Side-chain changes in a minibinder against a putative zinc ribbon protein

The target is a putative zinc ribbon domain-containing protein.

Target sequence: MKICQSCGMPLDKDPNKGGTNMDNSKSEKFCSFCFTKGKFHDEGINLHEKIEKNIKIAVEKLGISELKAREMAENILPSLERWKA

Starting minibinder sequence: MSEAERRRVENILFMALLFELEVEEAEEYLEALGVTDPRVRRALRRAKERRAREYGEGVTVEELYEDVLEELN

Backbone model:
Amino acid sequence: MKICQSCGMPLDKDPNKGGTNMDNSKSEKFCSFCFTKGKFHDEGINLHEKIEKNIKIAVEKLGISELKAREMAENILPSLERWKA
Amino acid sequence: MSEAERRRVENILFMALLFELEVEEAEEYLEALGVTDPRVRRALRRAKERRAREYGEGVTVEELYEDVLEELN
Repeated sequence: MKICQSCGMPLDKDPNKGGTNMDNSKSEKFCSFCFTKGKFHDEGINLHEKIEKNIKIAVEKLGISELKAREMAENILPSLERWKA
Repeated sequence: MSEAERRRVENILFMALLFELEVEEAEEYLEALGVTDPRVRRALRRAKERRAREYGEGVTVEELYEDVLEELN
């Protein structure tokens, strides 16, 4: 299973089936919500900022508690290739 | 299994629930996120087999979430 190495979403669940590289080919590493034309939409943020952003989206879009959203982000995001540095 | 590993599995399974993954997809999702403990795969398969006998095929992670967590405790 291919998963977005920026946000953890299964690429098969992305309506666009992956983001786009600079040459407009499909990315096999990042989803279309994160990655377009070879760049992240949130280029330059750090892991802490990404976690807080994902918490806000999960609370607002999915209606889950902030505590659960934080636990999910903190247990998943640090293991992804984008944030392993 | 450590408490930290169990919590991580719980949160990954909750993500699988939110994405409406089936059990086989959830096994792949767990592996993609680095969860390789055979007890987790065994718990998923046991919960799926129990539900399949009771309610038929096509069992999702949402239907099994609490059962799997019980198997891991």

All structures and binding outcomes described here are computed, and none comes from an experiment.

Round 1 makes the change M15→E in the binder's first helix, and predicted affinity falls. The original methionine lies against target M72 and I76, whereas the glutamate variant cannot be placed on the target with confidence. A likely reason is that a charged carboxylate is costly to bury against two hydrophobic side chains. The starting design remains the current lead.

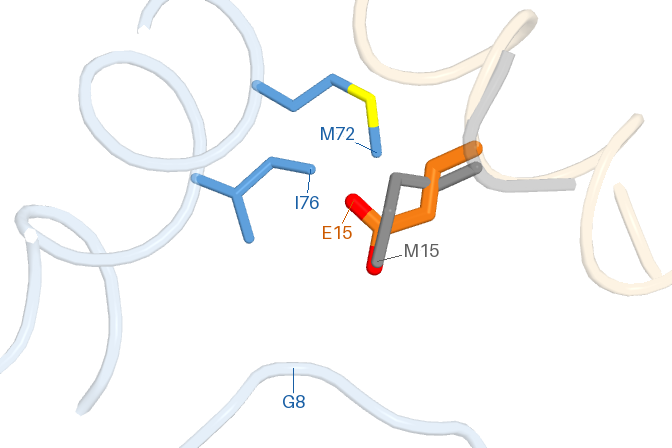
Binder change M15→E near target G8, M72 and I76, with the old side chain in gray, the new one in orange and target residues in blue. These views use one predicted model apiece and draw its polar contacts as dashes; the text counts only contacts that most of the models share.

Round 2 tests Y29→F in the binder's second helix, and predicted binding is weaker. Both rings contact target M1, I3 and P10, but only tyrosine has the hydroxyl that hydrogen bonds to the backbone of target G8. A new contact between binder L33 and target I76 does not make up the difference. The hydrogen bond therefore appears to matter, and Y29 stays.

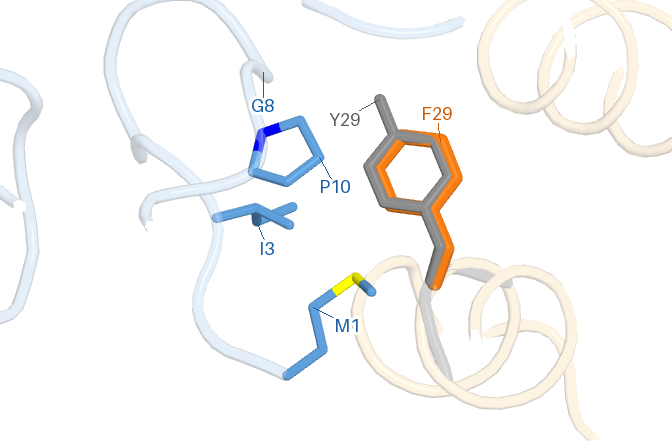
Binder change Y29→F with target M1, I3, G8 and P10.

In round 3, A32→L in the second helix is expected to hurt binding. The alanine rests against target I3, and with leucine there is no reliable model of the complex. Although leucine offers more hydrophobic surface, the space beside target I3 may admit little more than a methyl group. The change is dropped.

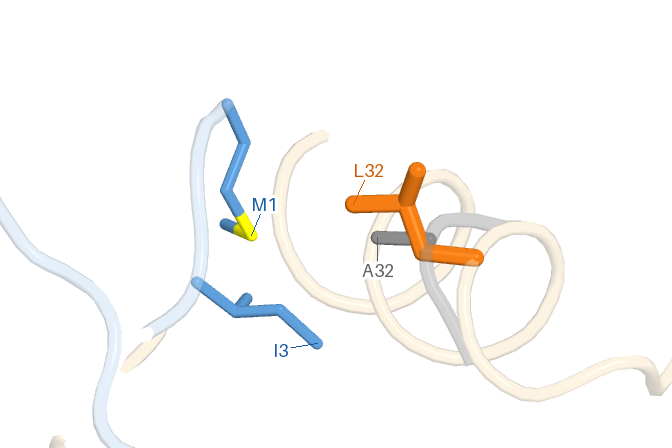
Binder change A32→L beside target M1 and I3.

Round 4 combines M15→Y and F19→Y in the first helix, and predicted affinity rises. Binder Y15 keeps the methionine's contacts with target M72 and I76. Binder Y19 keeps the phenylalanine's contacts with target M9 and P10 and also reaches target G8. Tyrosine plausibly suits these sites because its ring covers hydrophobic surface while its hydroxyl tolerates a polar edge. Neither change is tested alone, so the gain belongs to the pair, and both enter the current lead.

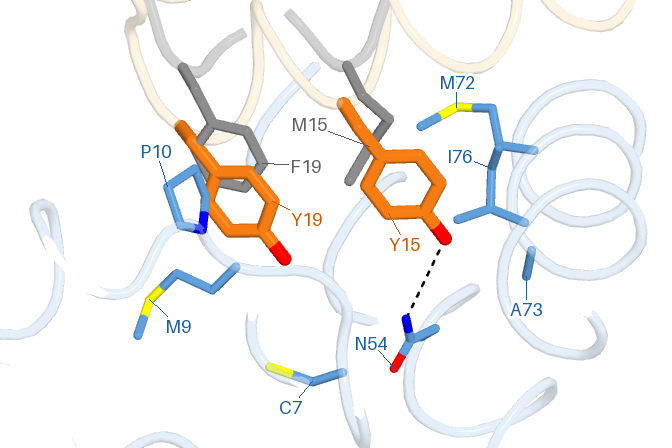
Binder changes M15→Y and F19→Y among target C7, M9, P10, N54, M72, A73 and I76.

Round 5 introduces E20→G in the loop between the binder's first two helices, and predicted binding is much weaker. Glutamate and glycine alike only graze target K13, while farther away binder R8 loses its packing against target N75. The local contacts do not explain so large an effect. Glycine may loosen a loop that holds the two helices in register. The current lead keeps E20.

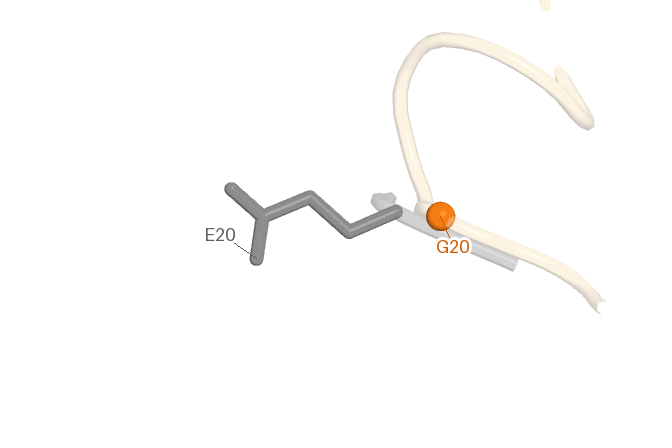
Binder change E20→G, with no target residue near enough to be drawn.

Round 6 pairs R7→K with Y19→S, both in the first helix, and the pair is predicted to impair binding severely. In the current lead, R7 forms a salt bridge with target E71, and Y19 covers target G8, M9 and P10. The variant has no dependable bound arrangement. Lysine preserves the positive charge while serine gives up the whole ring, so position 19 is the more obvious suspect, but the two effects are not separated. Neither change is kept.

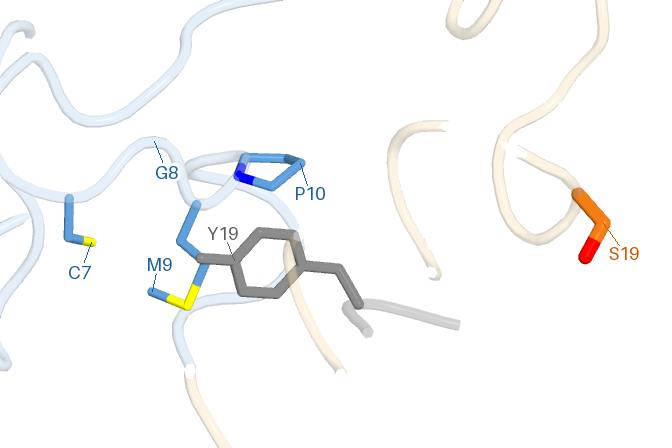
Binder change Y19→S, overlaid on the earlier design's pose, with target C7, G8, M9 and P10.

Round 7 makes L21→I in the binder's loop and V23→P at the start of its second helix, and predicted binding is stronger. Binder L21 touches target P10 and K13, while I21 retains only the P10 contact. Position 23 has no persistent contact with either side chain. Elsewhere, binder R8 and N11 both gain contact with target I76, and R8 picks up a hydrogen bond to target S79. A branched isoleucine and a proline each restrict the backbone, so together they may seat the first helix better. Both are carried forward.

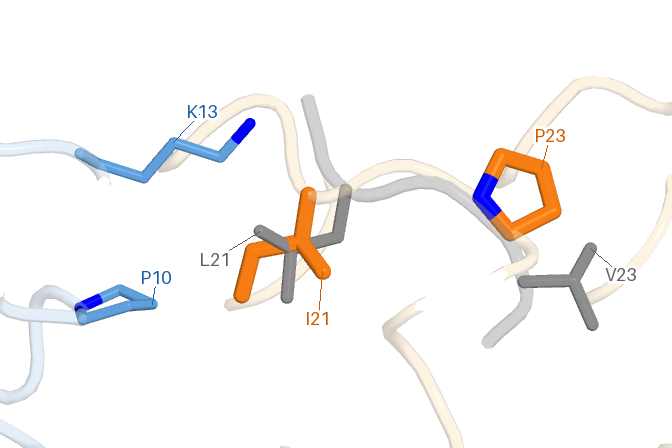
Binder changes L21→I and V23→P with target P10 and K13.

In round 8, F14→A and Y15→I are made together in the first helix, and predicted affinity falls sharply. In the current lead, F14 lies against target K68 and M72. Binder Y15 by now hydrogen bonds to target N54 and contacts target N54, M72, A73 and I76. With both rings gone, the binder's position on the target becomes uncertain. The smaller side chains probably cannot cover the patch around target M72, although the share of each change is unknown. Both aromatic residues stay.

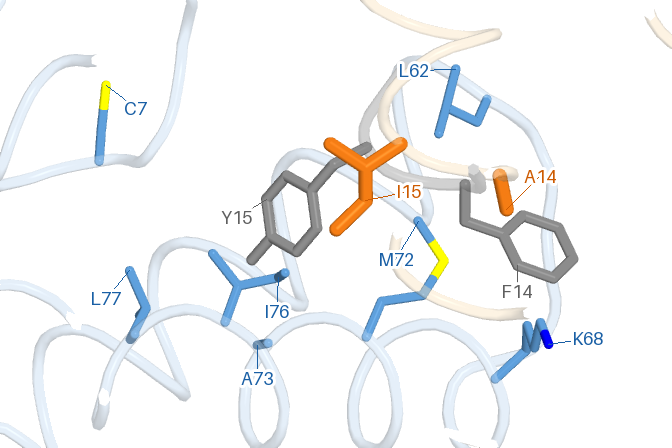
Binder changes F14→A and Y15→I near target L62, K68, M72, A73 and I76.

Round 9 tests N11→I in the first helix, a change expected to hurt binding greatly. Isoleucine touches the same target residues as asparagine, namely M72, N75 and I76. One helical turn away, however, binder R8 loses its hydrogen bond to the backbone of target N75 and its packing against target N75 and I76. The branched, nonpolar side chain seems to disturb its neighbor's fit even while keeping its own partners. The current lead is unchanged.

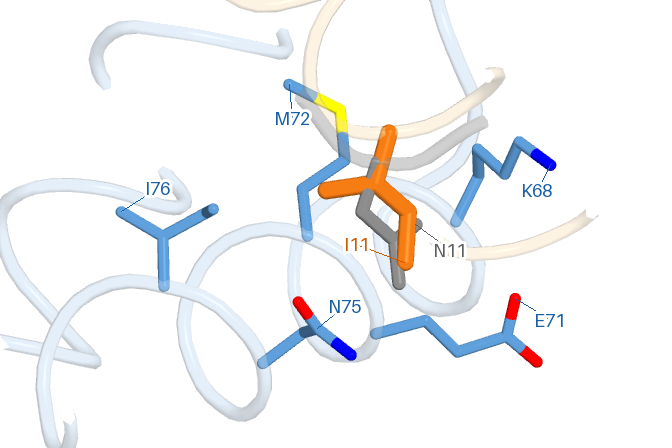
Binder change N11→I with target K68, E71, M72, N75 and I76.

Round 10 tries N11→D at the same position, and predicted affinity falls. Aspartate forms a salt bridge with target K68 and a hydrogen bond to target N75, and still touches target M72. It also leaves target I76 and sits against the like charge of target E71. Binder R8 loses its hydrogen bond to target S79, and binder Y19 its contact with target C7. Repulsion and the lost contacts apparently outweigh the new salt bridge, and N11 is retained.

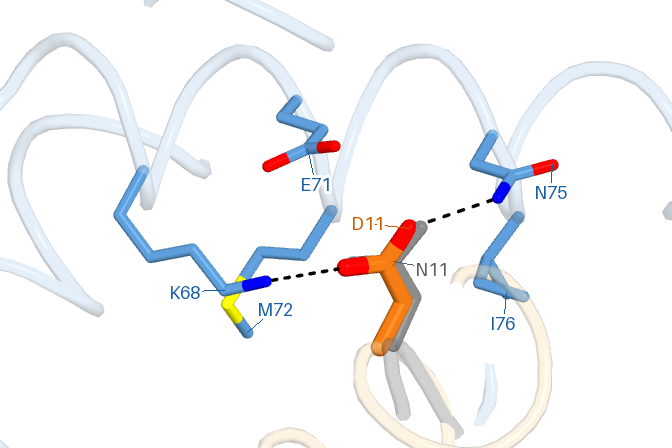
Binder change N11→D with target K68, E71, M72, N75 and I76.

With L18→R in the first helix, round 11 gives far weaker predicted binding. The leucine nestles against target K61 and L62, and no convincing complex emerges for the arginine variant. Leucine can pack along the hydrocarbon part of a lysine, whereas arginine would presumably bring extra length and a second positive charge to that spot. The change is discarded.

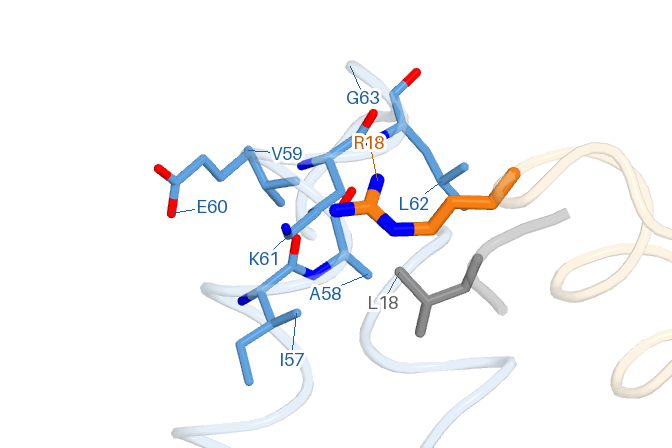
Binder change L18→R, overlaid on the earlier design's pose, with target residues including I57, A58, K61 and L62.

Round 12 combines Y15→W in the first helix with E28→T in the second, and predicted affinity drops steeply. Before the changes, binder Y15 hydrogen bonds to target N54 and fits against target M72, A73 and I76. Binder E28 touches target M1 and hydrogen bonds to its backbone. The variant's placement is too uncertain to assign contacts. Tryptophan may be too bulky for the tyrosine's site, threonine may be too short to reach target M1, or both may apply. Neither is adopted.

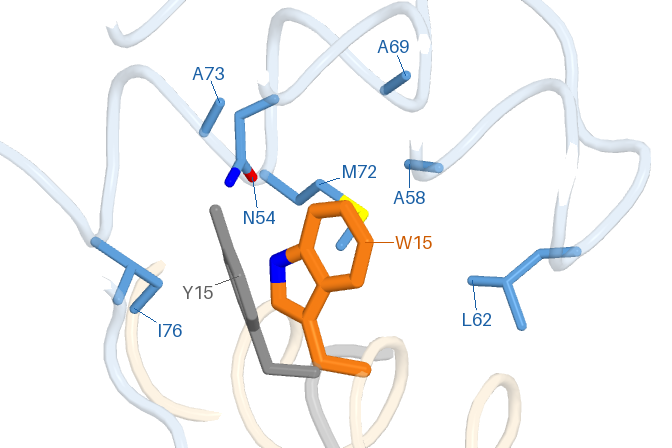
Binder change Y15→W, overlaid on the earlier design's pose, with target residues including N54, M72, A73 and I76.

Round 13 returns to the binder's position 11 with N11→E, which is predicted to impair binding heavily. The asparagine's contacts with target M72, N75 and I76 give way to a complex that cannot be modelled reliably. Glutamate probably meets the same repulsion from target E71 as aspartate does, with a longer chain to accommodate. Taken together, the isoleucine, aspartate and glutamate variants suggest a preference for a compact, neutral, polar side chain. N11 again stays.

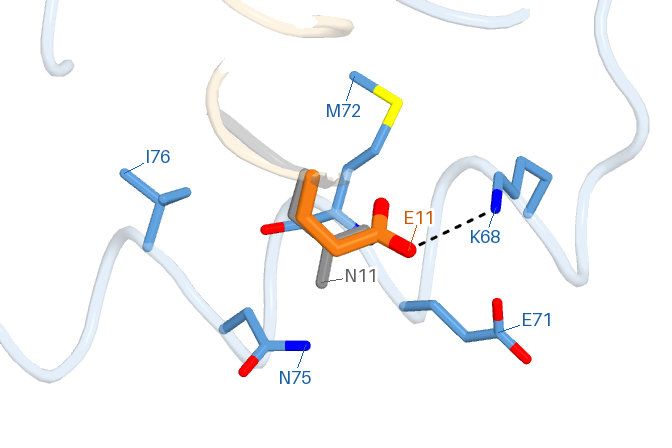
Binder change N11→E with target K68, E71, M72, N75 and I76.

Round 14 places Y29→W and A32→L in the second helix, and predicted binding is much weaker. In the current lead, Y29 contacts target M1, I3 and P10 and bonds to the backbone of target G8, while A32 sits on target I3. The variant finds no well-defined position, possibly because two enlarged side chains crowd the same surface. A32→L is already unfavorable alone in round 3, on an earlier design, so the cost of the tryptophan itself is unresolved. Both changes are set aside.

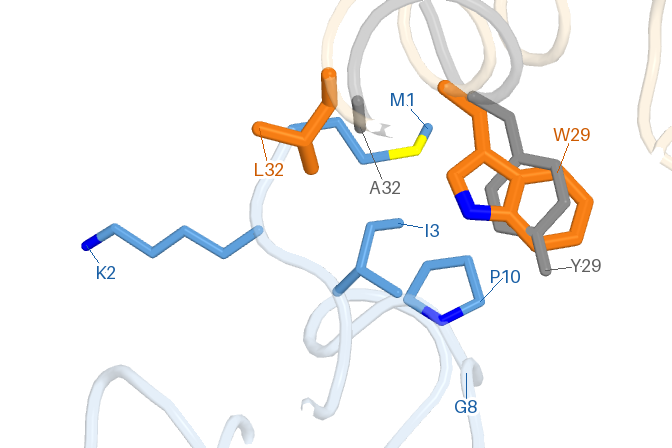
Binder changes Y29→W and A32→L, overlaid on the earlier design's pose, with target M1, K2, I3, G8 and P10.

In round 15, E24→P near the start of the second helix is predicted to improve binding. Neither glutamate nor proline makes a lasting contact with the target, and the only difference elsewhere is that binder E10 no longer touches target K68. The contacts do not account for the gain. Proline is often tolerated in the first turn of a helix, and next to binder P23 it may stiffen the exit from the loop. P24 joins the current lead.

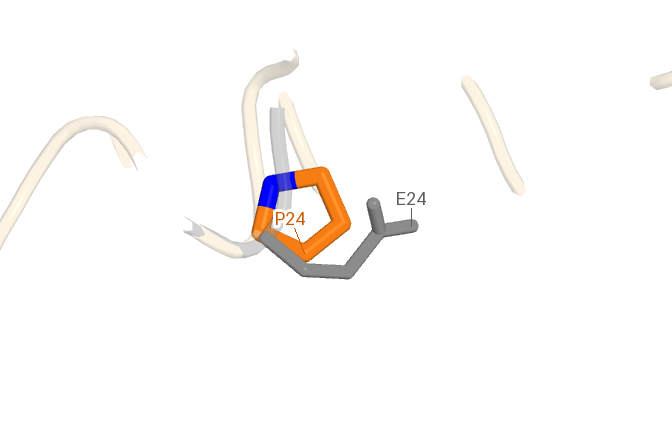
Binder change E24→P, with no target residue near enough to be drawn.

Round 16 makes E27→D and L33→Q in the second helix, and predicted affinity falls a long way. Binder E27 has no regular partner on the target, while L33 leans on target I3. The variant yields no trustworthy bound structure. A polar glutamine may suit the isoleucine surface poorly, and aspartate may weaken the helix, but the round cannot distinguish these effects. Neither change is carried forward.

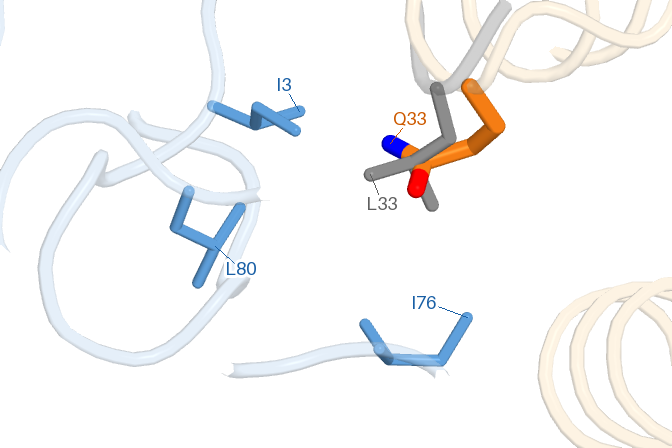
Binder change L33→Q, overlaid on the earlier design's pose, with target I3, I76 and L80.

The best design overall is the one from round 15, carrying M15→Y, F19→Y, L21→I, V23→P and E24→P. Its predicted binding is far stronger than that of the starting design, and its interface is modelled with confidence.

Final minibinder sequence: MSEAERRRVENILFYALLYEIEPPEAEEYLEALGVTDPRVRRALRRAKERRAREYGEGVTVEELYEDVLEELN

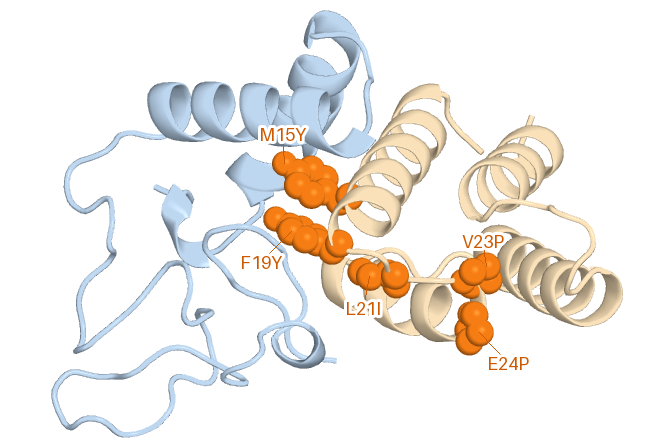
The whole final complex, with the target in pale blue, the binder in pale orange and the side chains that differ from the start as orange spheres.

Against this target, the predictions favor a binder that covers two largely hydrophobic surfaces and hydrogen bonds at their edges. On the helical surface around target M72 and I76, the first helix supplies I12 and the aromatic residues F14 and Y15, with Y15 also bonding to target N54. Beside them, a nonpolar binder L18 suits target K61 and L62. Binder R8 bonds to target N75 and S79, and a small neutral amide at binder position 11 appears to support that arrangement.

On the target's N-terminal surface, from M1 to P10, the predictions favor tyrosines at binder positions 19 and 29. Both rings meet target P10, and in the final model these residues bond to the backbone of target C7 and G8, respectively. A small binder A32 and a hydrophobic L33 cover target I3, while binder E28 touches target M1 and binder E25 forms a salt bridge with target K13. Between the helices, residues that restrain the backbone are favored, namely I21 together with P23, and then P24.

The predictions argue against an acidic residue at binder position 11 or 15, isoleucine at 11, arginine at 18, glycine at 20, loss of the hydroxyl at 29 and leucine's bulk at 32. They also disfavor removing the rings at 14, 15 and 19, placing tryptophan at 15 or 29, and making position 33 polar, although that evidence comes only from paired changes.